# Antibody Fv variants against a bacteriophage CI repressor N-terminal domain-containing protein

The target was a bacteriophage CI repressor N-terminal domain-containing protein from Micrococcales.

Target sequence (residues cited without a prefix): MTNGITPSVEEKIFSRQDLAERYGVPVQTISIWKQKGYGPRSFRAGKYTRYRLSDILAWEESQVDASE

Starting Fv (heavy chain H: and light chain L:, each numbered sequentially): VH: QVQLVQSGAEVKKPGASVKVSCKASGYTFTDDFMHWVRQAPGQGLEWMGRIEPDTGSAKYAPRLQDRVTMTRDTSTSTVYMELSSLRSEDTAVYYCAREGFDLTNILKDSWYWGQGTTVTVSS VL: DVVMTQSPLSLPVTLGQPASISCKSSQSVYELFGESQLNWFQQRPGQSPRRLIYKASKRDSGVPDRFSGSGSGTDFTLKISRVEAEDVGVYYCMQQTNSSATFGQGTRLEIK

Structure prediction before any mutation:
């Protein structure tokens, strides 16, 4: 069927600052959370930490269930 | 333990400026937000804005944004609120308040208030 | 701007009786993880405010269980199940977003 070209789906990518603004917390809080293994899954873009919207949403869903 | 110690009372004339300080201790100064809230005599609380001490970035209440500036000095763990073009209705107690965030629980935060600084604006 | 409207503004209560304070916002209060970003503060005479309730319904550390909060969207309530003498003061709701906050005008609770 289509092994050919599929247009890439553009997914929104968040910086640490973008995530901090989303949650209403200081950027340093995002950094501390990452150091502690808390928060959305991240990836590296060069030396910068980045977040995919899909990973942000998945983590947020897990926090709603944990909080009850 | 968290402590917020504010500068002493001020008496100012209309048209002047005032700069109130809030010295923080007992936590890592750069990890949290610092809010400023004021209260005119016999009146309710009015949020003025907040600063992120790590970056110096601030957000201000729209009603005050033309006259208020929040800054910090990380070497002294001190936040400043400056209000310019003072009017008699700026007579109030000015509070700093720390909003702290949990290291591993996004649903938990804390609020701690300074003792307040009385600013009197009189002609 | 979000406007927070409290009622009543003055609340005389008999010791040992319940008290209820309403807080209504001009628009839906910001939510994070299904939790409304709505706080309740108490200010006793001559003191700095202290927080009683956050996330609409969670008691802050050291707050007696006679205080409870509820509500969502635009309507929020603080209840005191049995008013005690030390509950005299002014109560404020406050909504906050990632960039702003606004207080209600306050409810003065007095013992009649």
């Amino acid at each position: 069927m289509t092994n050919g070209i599929t247009p890439s789906v553009e997914e929104k990518i968040f910086s640490r600052q973008d995530l901090a603004e989303r949650y209403g917390v200081p950027v340093q809080t995002i950094s501390i959370w990452k150091q502690k293994g808390y928060g959305p899954r991240s990836f590296r873009a060069g030396k910068y930490t980045r977040y995919r919207l899909s990973d942000i949403l998945a983590w947020e869903e897990s926090q709603v269930d944990a909080s009850e | 333990q968290v402590q917020l110690v504010q500068s002493g009372a001020e008496v100012k004339k209309p048209g002047a400026s005032v700069k109130v300080s809030c010295k923080a201790s007992g936590y890592t100064f750069t990890d949290d937000f610092m809010h400023w809230v004021r209260q005119a005599p016999g009146q309710g609380l009015e949020w003025m804005g907040r600063i992120e001490p790590d970056t110096g970035s601030a957000k201000y209440a729209p009603r005050l944004q033309d006259r208020v500036t929040m800054t910090r000095d990380t070497s002294t763990s001190t936040v400043y609120m400056e209000l310019s073009s003072l009017r008699s209705e700026d007579t109030a107690v000015y509070y700093c308040a720390r909003e702290g965030f949990d290291l591993t629980n996004i649903l938990k935060d804390s609020w701690y208030w300074g003792q307040g600084t009385t600013v009197t604006v009189s002609s | 701007d979000v406007v927070m409207t409290q009622s009543p503004l003055s609340l005389p209560v008999t010791l040992g009786q319940p008290a209820s304070i309403s807080c209504k916002s001009s628009q839906s209060v910001y939510e994070l993880f299904g939790e409304s970003q709505l706080n309740w503060f108490q200010q006793r005479p001559g003191q700095s405010p202290r927080r009683l309730i956050y996330k609409a319904s969670k008691r802050d550390s050291g707050v007696p269980d006679r205080f409870s909060g509820s509500g969502s969207g635009t309507d929020f309530t603080l209840k005191i199940s049995r008013v005690e003498a030390e509950d005299v003061g002014v109560y404020y709701c406050m909504q906050q977003t990632n960039s702003s906050a606004t207080f209600g005008q306050g409810t003065r609770l007095e013992i009649k």

All structures and binding outcomes described here were computed rather than measured.

## 1. H:Asp54Tyr

H:Asp54Tyr yielded a binder predicted to grip the target more firmly than the starting Fv. In CDR-H2, the aspartate had only grazed the target's Gln28, whereas the tyrosine packed against it. The broad aromatic ring probably gave the glutamine a surface that a short carboxylate could not. This mutant became the parent sequence.

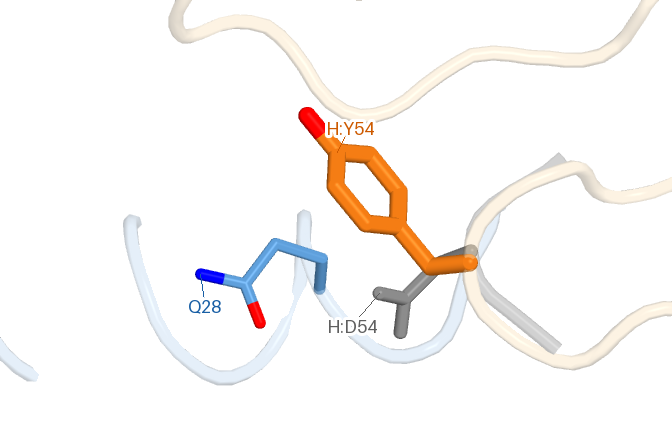
H:Asp54Tyr beside Gln28, with the old side chain in gray, the new one in orange and the target in blue. The close-ups each come from a single predicted structure, whose polar contacts are dashed; the text follows the consensus of the predictions, so the two can differ.

## 2. L:Asn98Pro

L:Asn98Pro retained the predicted affinity of the parent sequence. The CDR-L3 asparagine had formed a hydrogen bond to the backbone of Glu21. Proline, which cannot donate such a bond, rested against Gly24 instead, and this close fit may have offset the loss. The mutation was not kept.

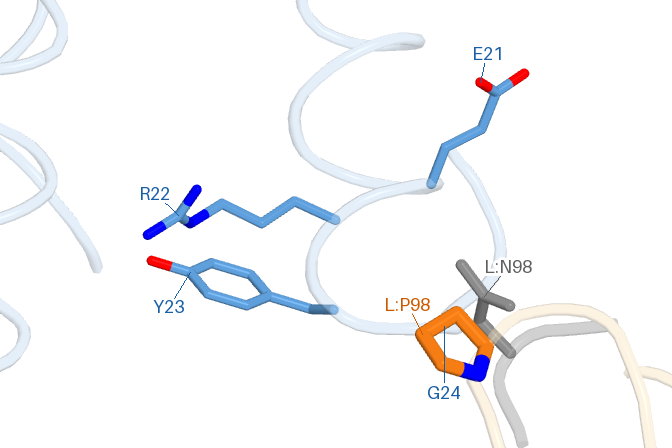
L:Asn98Pro with target residues Glu21, Arg22, Tyr23 and Gly24.

## 3. L:Phe33Leu

For the L:Phe33Leu mutant, modelled binding was stronger than that of the parent sequence. The CDR-L1 phenylalanine had lain against Tyr23, Trp59, Glu60 and Gln63, and leucine kept only Glu60 and Gln63. A smaller hydrophobic side chain may have fitted more comfortably beside this target helix, although the contacts alone did not explain the gain. The mutation was carried forward.

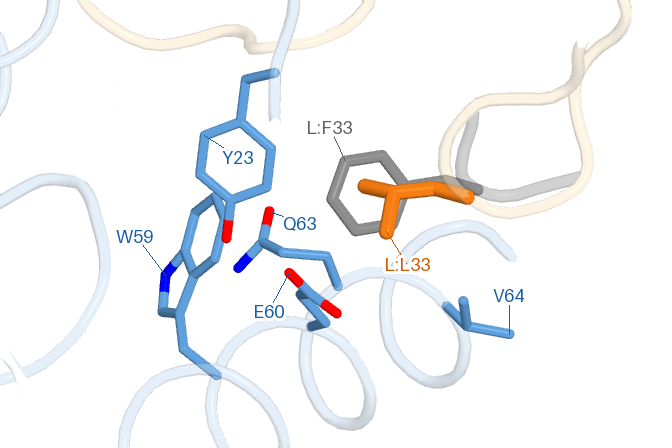
L:Phe33Leu with target residues Tyr23, Trp59, Glu60, Gln63 and Val64.

## 4. H:Glu52Asp

H:Glu52Asp gave a binder expected to hold the target more tightly than the parent sequence did. Both acids made the same contacts from CDR-H2, packing against Pro26 and hydrogen bonding to the backbone of Val27. Aspartate is shorter by a methylene, so it may have reached that backbone with less strain or less loss of flexibility. The mutation joined the parent sequence.

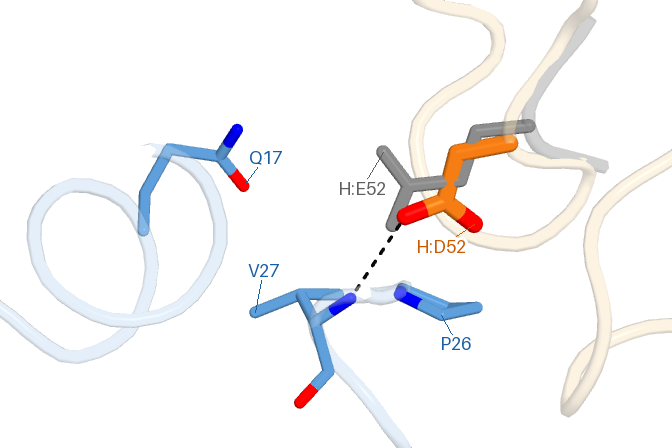
H:Glu52Asp with target residues Gln17, Pro26 and Val27.

## 5. H:Tyr54Lys

With H:Tyr54Lys, predicted affinity diminished versus the parent sequence. The CDR-H2 tyrosine by now covered both Val27 and Gln28, and lysine only brushed them. Elsewhere, H:Asp31 settled against Gln28 and H:Leu103 lost its packing with Ile32. Like the original aspartate, a charged side chain without a ring seemed a poor match for this surface. Tyrosine stayed.

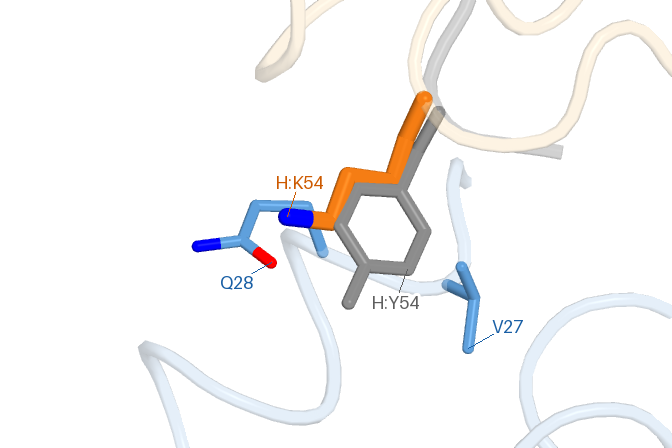
H:Tyr54Lys with target residues Val27 and Gln28.

## 6. L:Asn98Pro

When L:Asn98Pro was tried again, now alongside L:Phe33Leu/H:Glu52Asp, computed binding was on par with that of the parent sequence. CDR-L3 once more exchanged its hydrogen bond to the Glu21 backbone for packing against Gly24, and H:Thr55 gained contact with Val27. The trade appeared even in this background too, and asparagine was retained.

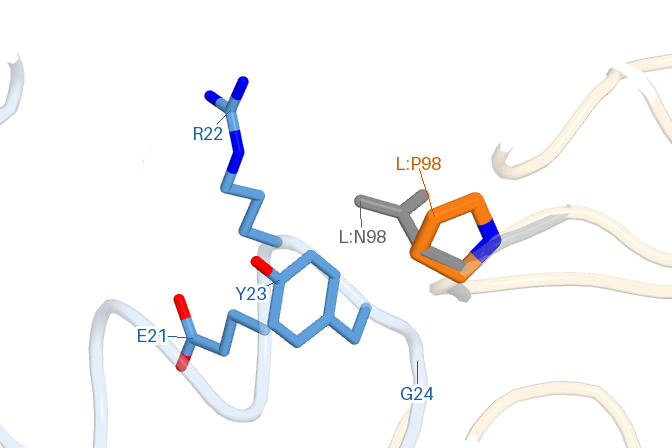
L:Asn98Pro beside the target stretch from Glu21 to Gly24.

## 7. H:Thr55Asn

H:Thr55Asn produced a binder predicted to grip the target about as firmly as the parent sequence. The CDR-H2 threonine had been in marginal contact with Gln17 and Val27, while asparagine formed a hydrogen bond to Gln17. Amide side chains also bond well to water, which may be why pairing them brought no clear benefit. The parent sequence was unchanged.

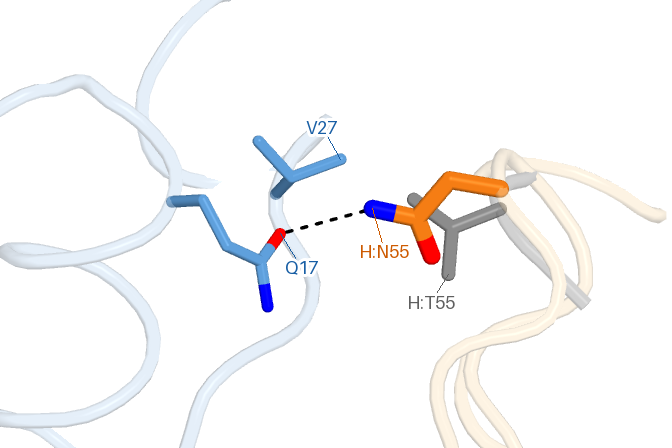
H:Thr55Asn with target residues Gln17 and Val27.

## 8. H:Leu103Asp

With H:Leu103Asp, predicted affinity fell far below that of the parent sequence. The CDR-H3 leucine had packed against Ile32, but aspartate scarcely reached Ile32 or Lys36. Its neighbours also let go: the H:Asp102 backbone lost its hydrogen bond to Trp33, and H:Thr104 came away from Lys36 and Tyr38. New packing of H:Thr55 against Val27 and L:Leu33 against Trp59 did not compensate. A charge facing hydrophobic Ile32 probably unseated this part of the loop. Leucine was kept.

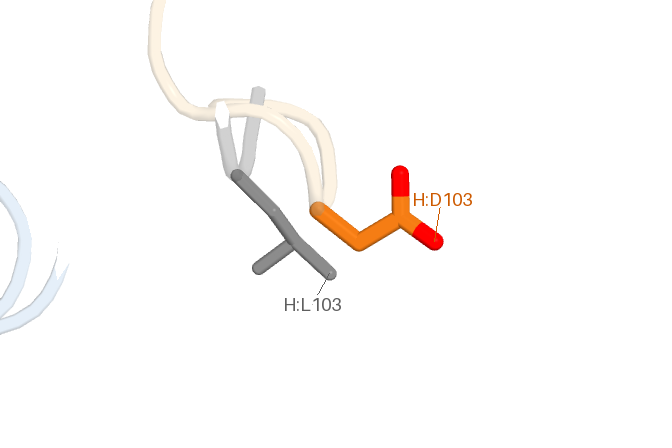
H:Leu103Asp, with the old binder laid onto the new pose and no target residue close enough to be drawn.

## 9. H:Glu99Gln

The H:Glu99Gln mutant showed modelled binding comparable to that of the parent sequence. Neither side chain made a lasting contact with the target from this CDR-H3 position. Removing the charge while preserving the shape apparently mattered little, and the mutation was not adopted.

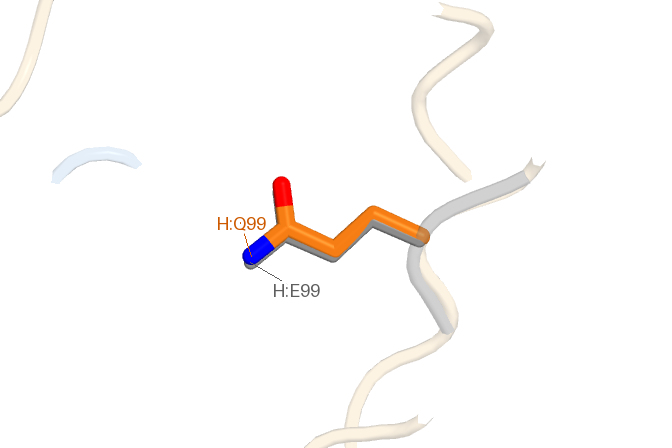
H:Glu99Gln, with no target residue near enough to be shown.

## 10. L:Asn98Leu

L:Asn98Leu yielded a binder expected to grip the target less firmly than the parent sequence. The hydrogen bond from CDR-L3 to the Glu21 backbone disappeared, and leucine only skimmed Glu21, Arg22, Tyr23 and Gly24. Unlike proline, it found no close packing in return, which plausibly explained the difference between them. Asparagine remained.

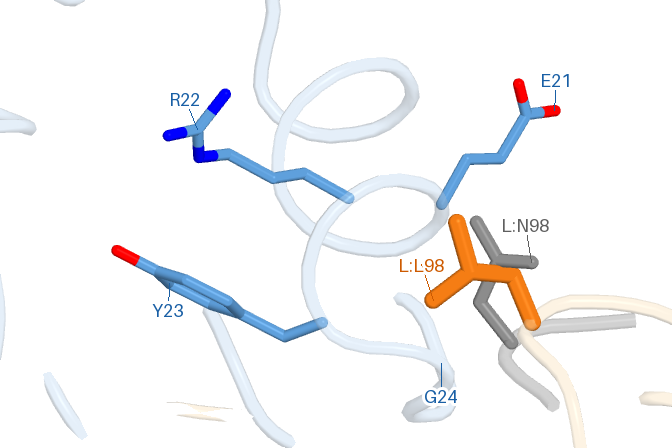
L:Asn98Leu with target residues Glu21, Arg22, Tyr23 and Gly24.

## 11. H:Asp32Met

With H:Asp32Met, computed affinity was greatly diminished versus the parent sequence. Both side chains touched Pro26 only lightly from CDR-H1, and the contact changes lay elsewhere. H:Phe101 lost its packing against Val25 and Pro26, and the H:Asp102 backbone lost its hydrogen bond to Trp33, while H:Thr55 picked up Val27 and L:Leu33 picked up Trp59. The aspartate may have helped to position CDR-H3, or the longer methionine may have crowded it. The mutant was dropped.

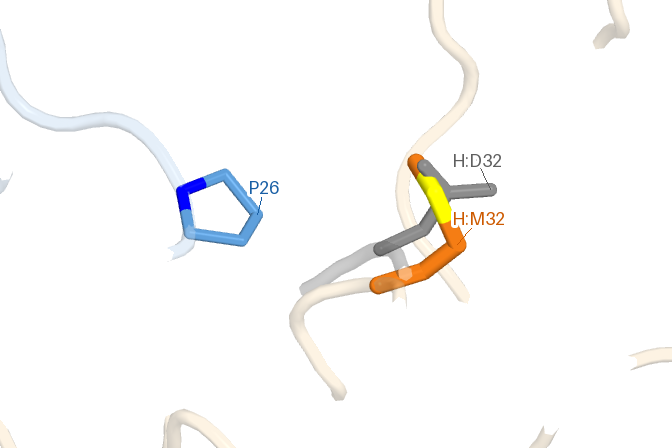
H:Asp32Met with target residue Pro26.

## 12. H:Asp52Asn

For the H:Asp52Asn mutant, predicted binding was much weaker than that of the parent sequence. This CDR-H2 position gave up both its packing against Pro26 and its hydrogen bond to the Val27 backbone. Asparagine bonded to Gln28 instead, as did the backbone of H:Thr30. Val27 begins a helix, where free backbone NH groups typically favor a negative charge. That could explain why both acids held this site and the similarly shaped neutral amide did not. Aspartate was kept.

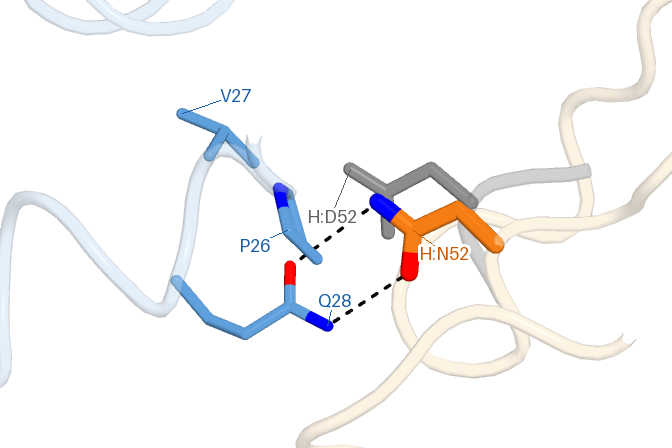
H:Asp52Asn with target residues Pro26, Val27 and Gln28.

## 13. L:Lys58Ser

L:Lys58Ser gave a binder modelled to hold the target about as firmly as the parent sequence. Neither residue engaged the target consistently from CDR-L2. Elsewhere, L:Tyr30 lost its hydrogen bond to the Arg22 backbone, L:Leu32 no longer packed against Tyr23, and H:Thr55 gained contact with Val27. These shifts either balanced out or counted for little. The mutation was not carried forward.

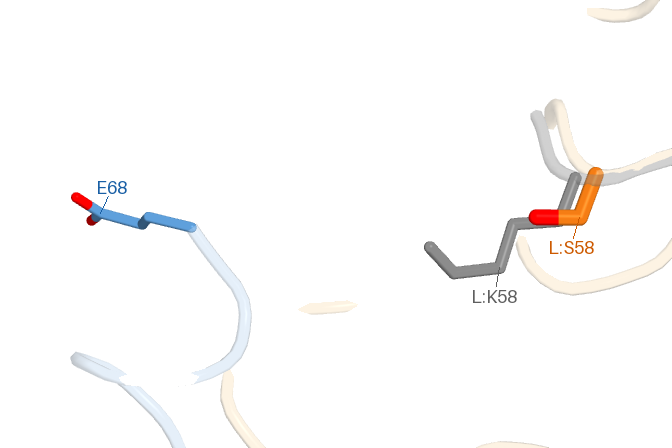
L:Lys58Ser with target residue Glu68.

## 14. H:Asp31Ala

With H:Asp31Ala, predicted affinity declined relative to the parent sequence. Aspartate and alanine alike made only glancing contact from CDR-H1 with Pro26, Gln28, Thr29 and Ile32, so the contacts did not account for the result. An effect on loop shape or local electrostatics was possible. Aspartate stayed.

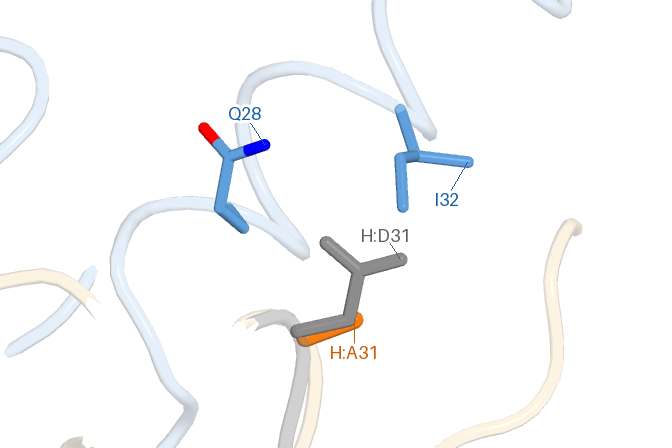
H:Asp31Ala with target residues Gln28 and Ile32.

## 15. L:Leu33Tyr

For the L:Leu33Tyr mutant, computed binding was far weaker than that of the parent sequence. The CDR-L1 side chain left Glu60 and Gln63 to lie against Trp59. CDR-H3 loosened as well, losing the H:Asp102 backbone bond to Trp33 and the packing of H:Thr104 against Tyr38 and H:Ile106 against Tyr23, although H:Thr55 gained Val27. Since leucine had also outranked phenylalanine, an aromatic ring was probably too bulky here, with the hydroxyl adding to the crowding. Leucine was retained.

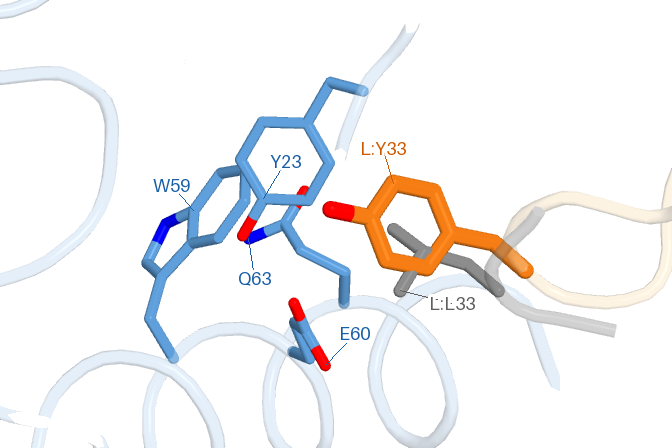
L:Leu33Tyr with target residues Tyr23, Trp59, Glu60 and Gln63.

## Final design

The best design was H:Glu52Asp/H:Asp54Tyr/L:Phe33Leu. It was predicted to bind far more strongly than the starting Fv, and its interface was modelled with confidence.

Final sequence: VH: QVQLVQSGAEVKKPGASVKVSCKASGYTFTDDFMHWVRQAPGQGLEWMGRIDPYTGSAKYAPRLQDRVTMTRDTSTSTVYMELSSLRSEDTAVYYCAREGFDLTNILKDSWYWGQGTTVTVSS VL: DVVMTQSPLSLPVTLGQPASISCKSSQSVYELLGESQLNWFQQRPGQSPRRLIYKASKRDSGVPDRFSGSGSGTDFTLKISRVEAEDVGVYYCMQQTNSSATFGQGTRLEIK

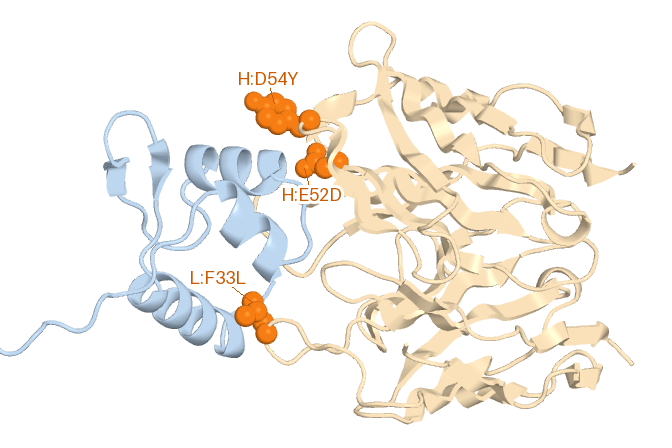
The whole final complex, with the target in pale blue, the binder in pale orange and the side chains of H:Glu52Asp/H:Asp54Tyr/L:Phe33Leu as orange spheres.

## What this target wants from a binder

Along the target's Gly24 to Thr29 stretch, the predictions favored aromatic packing around a short acid. H:Phe33 and H:Phe101 covered Val25 and Pro26, though neither was varied, and H:Tyr54 lay against Val27 and Gln28, where it outranked aspartate and lysine. H:Asp52 met the Val27 backbone. Glutamate served less well there, and neutral asparagine was strongly disfavored.

CDR-H3 carried the neighbouring surface, where Ile32 favored hydrophobic H:Leu103 over an acid. H:Thr104 contacted Lys36 and Tyr38, and H:Ile106 sat among Tyr23, Trp33, Tyr38 and Trp59, with no alternatives tried at either position. The hydrogen bond from the H:Asp102 backbone to Trp33 was lost in most of the mutants with large predicted losses, which suggested that it was worth preserving.

On the light chain, the predictions favored aliphatic L:Leu33 against Glu60 and Gln63 over phenylalanine and especially tyrosine. L:Asn98, bonded to the Glu21 backbone, could give way to proline but not to leucine without a cost.

The predictions also argued against nonpolar replacements for H:Asp31 and H:Asp32, even though both made little direct contact. Neither a new hydrogen bond to Gln17 nor removal of the charge at H:Glu99 or L:Lys58 brought a predicted benefit.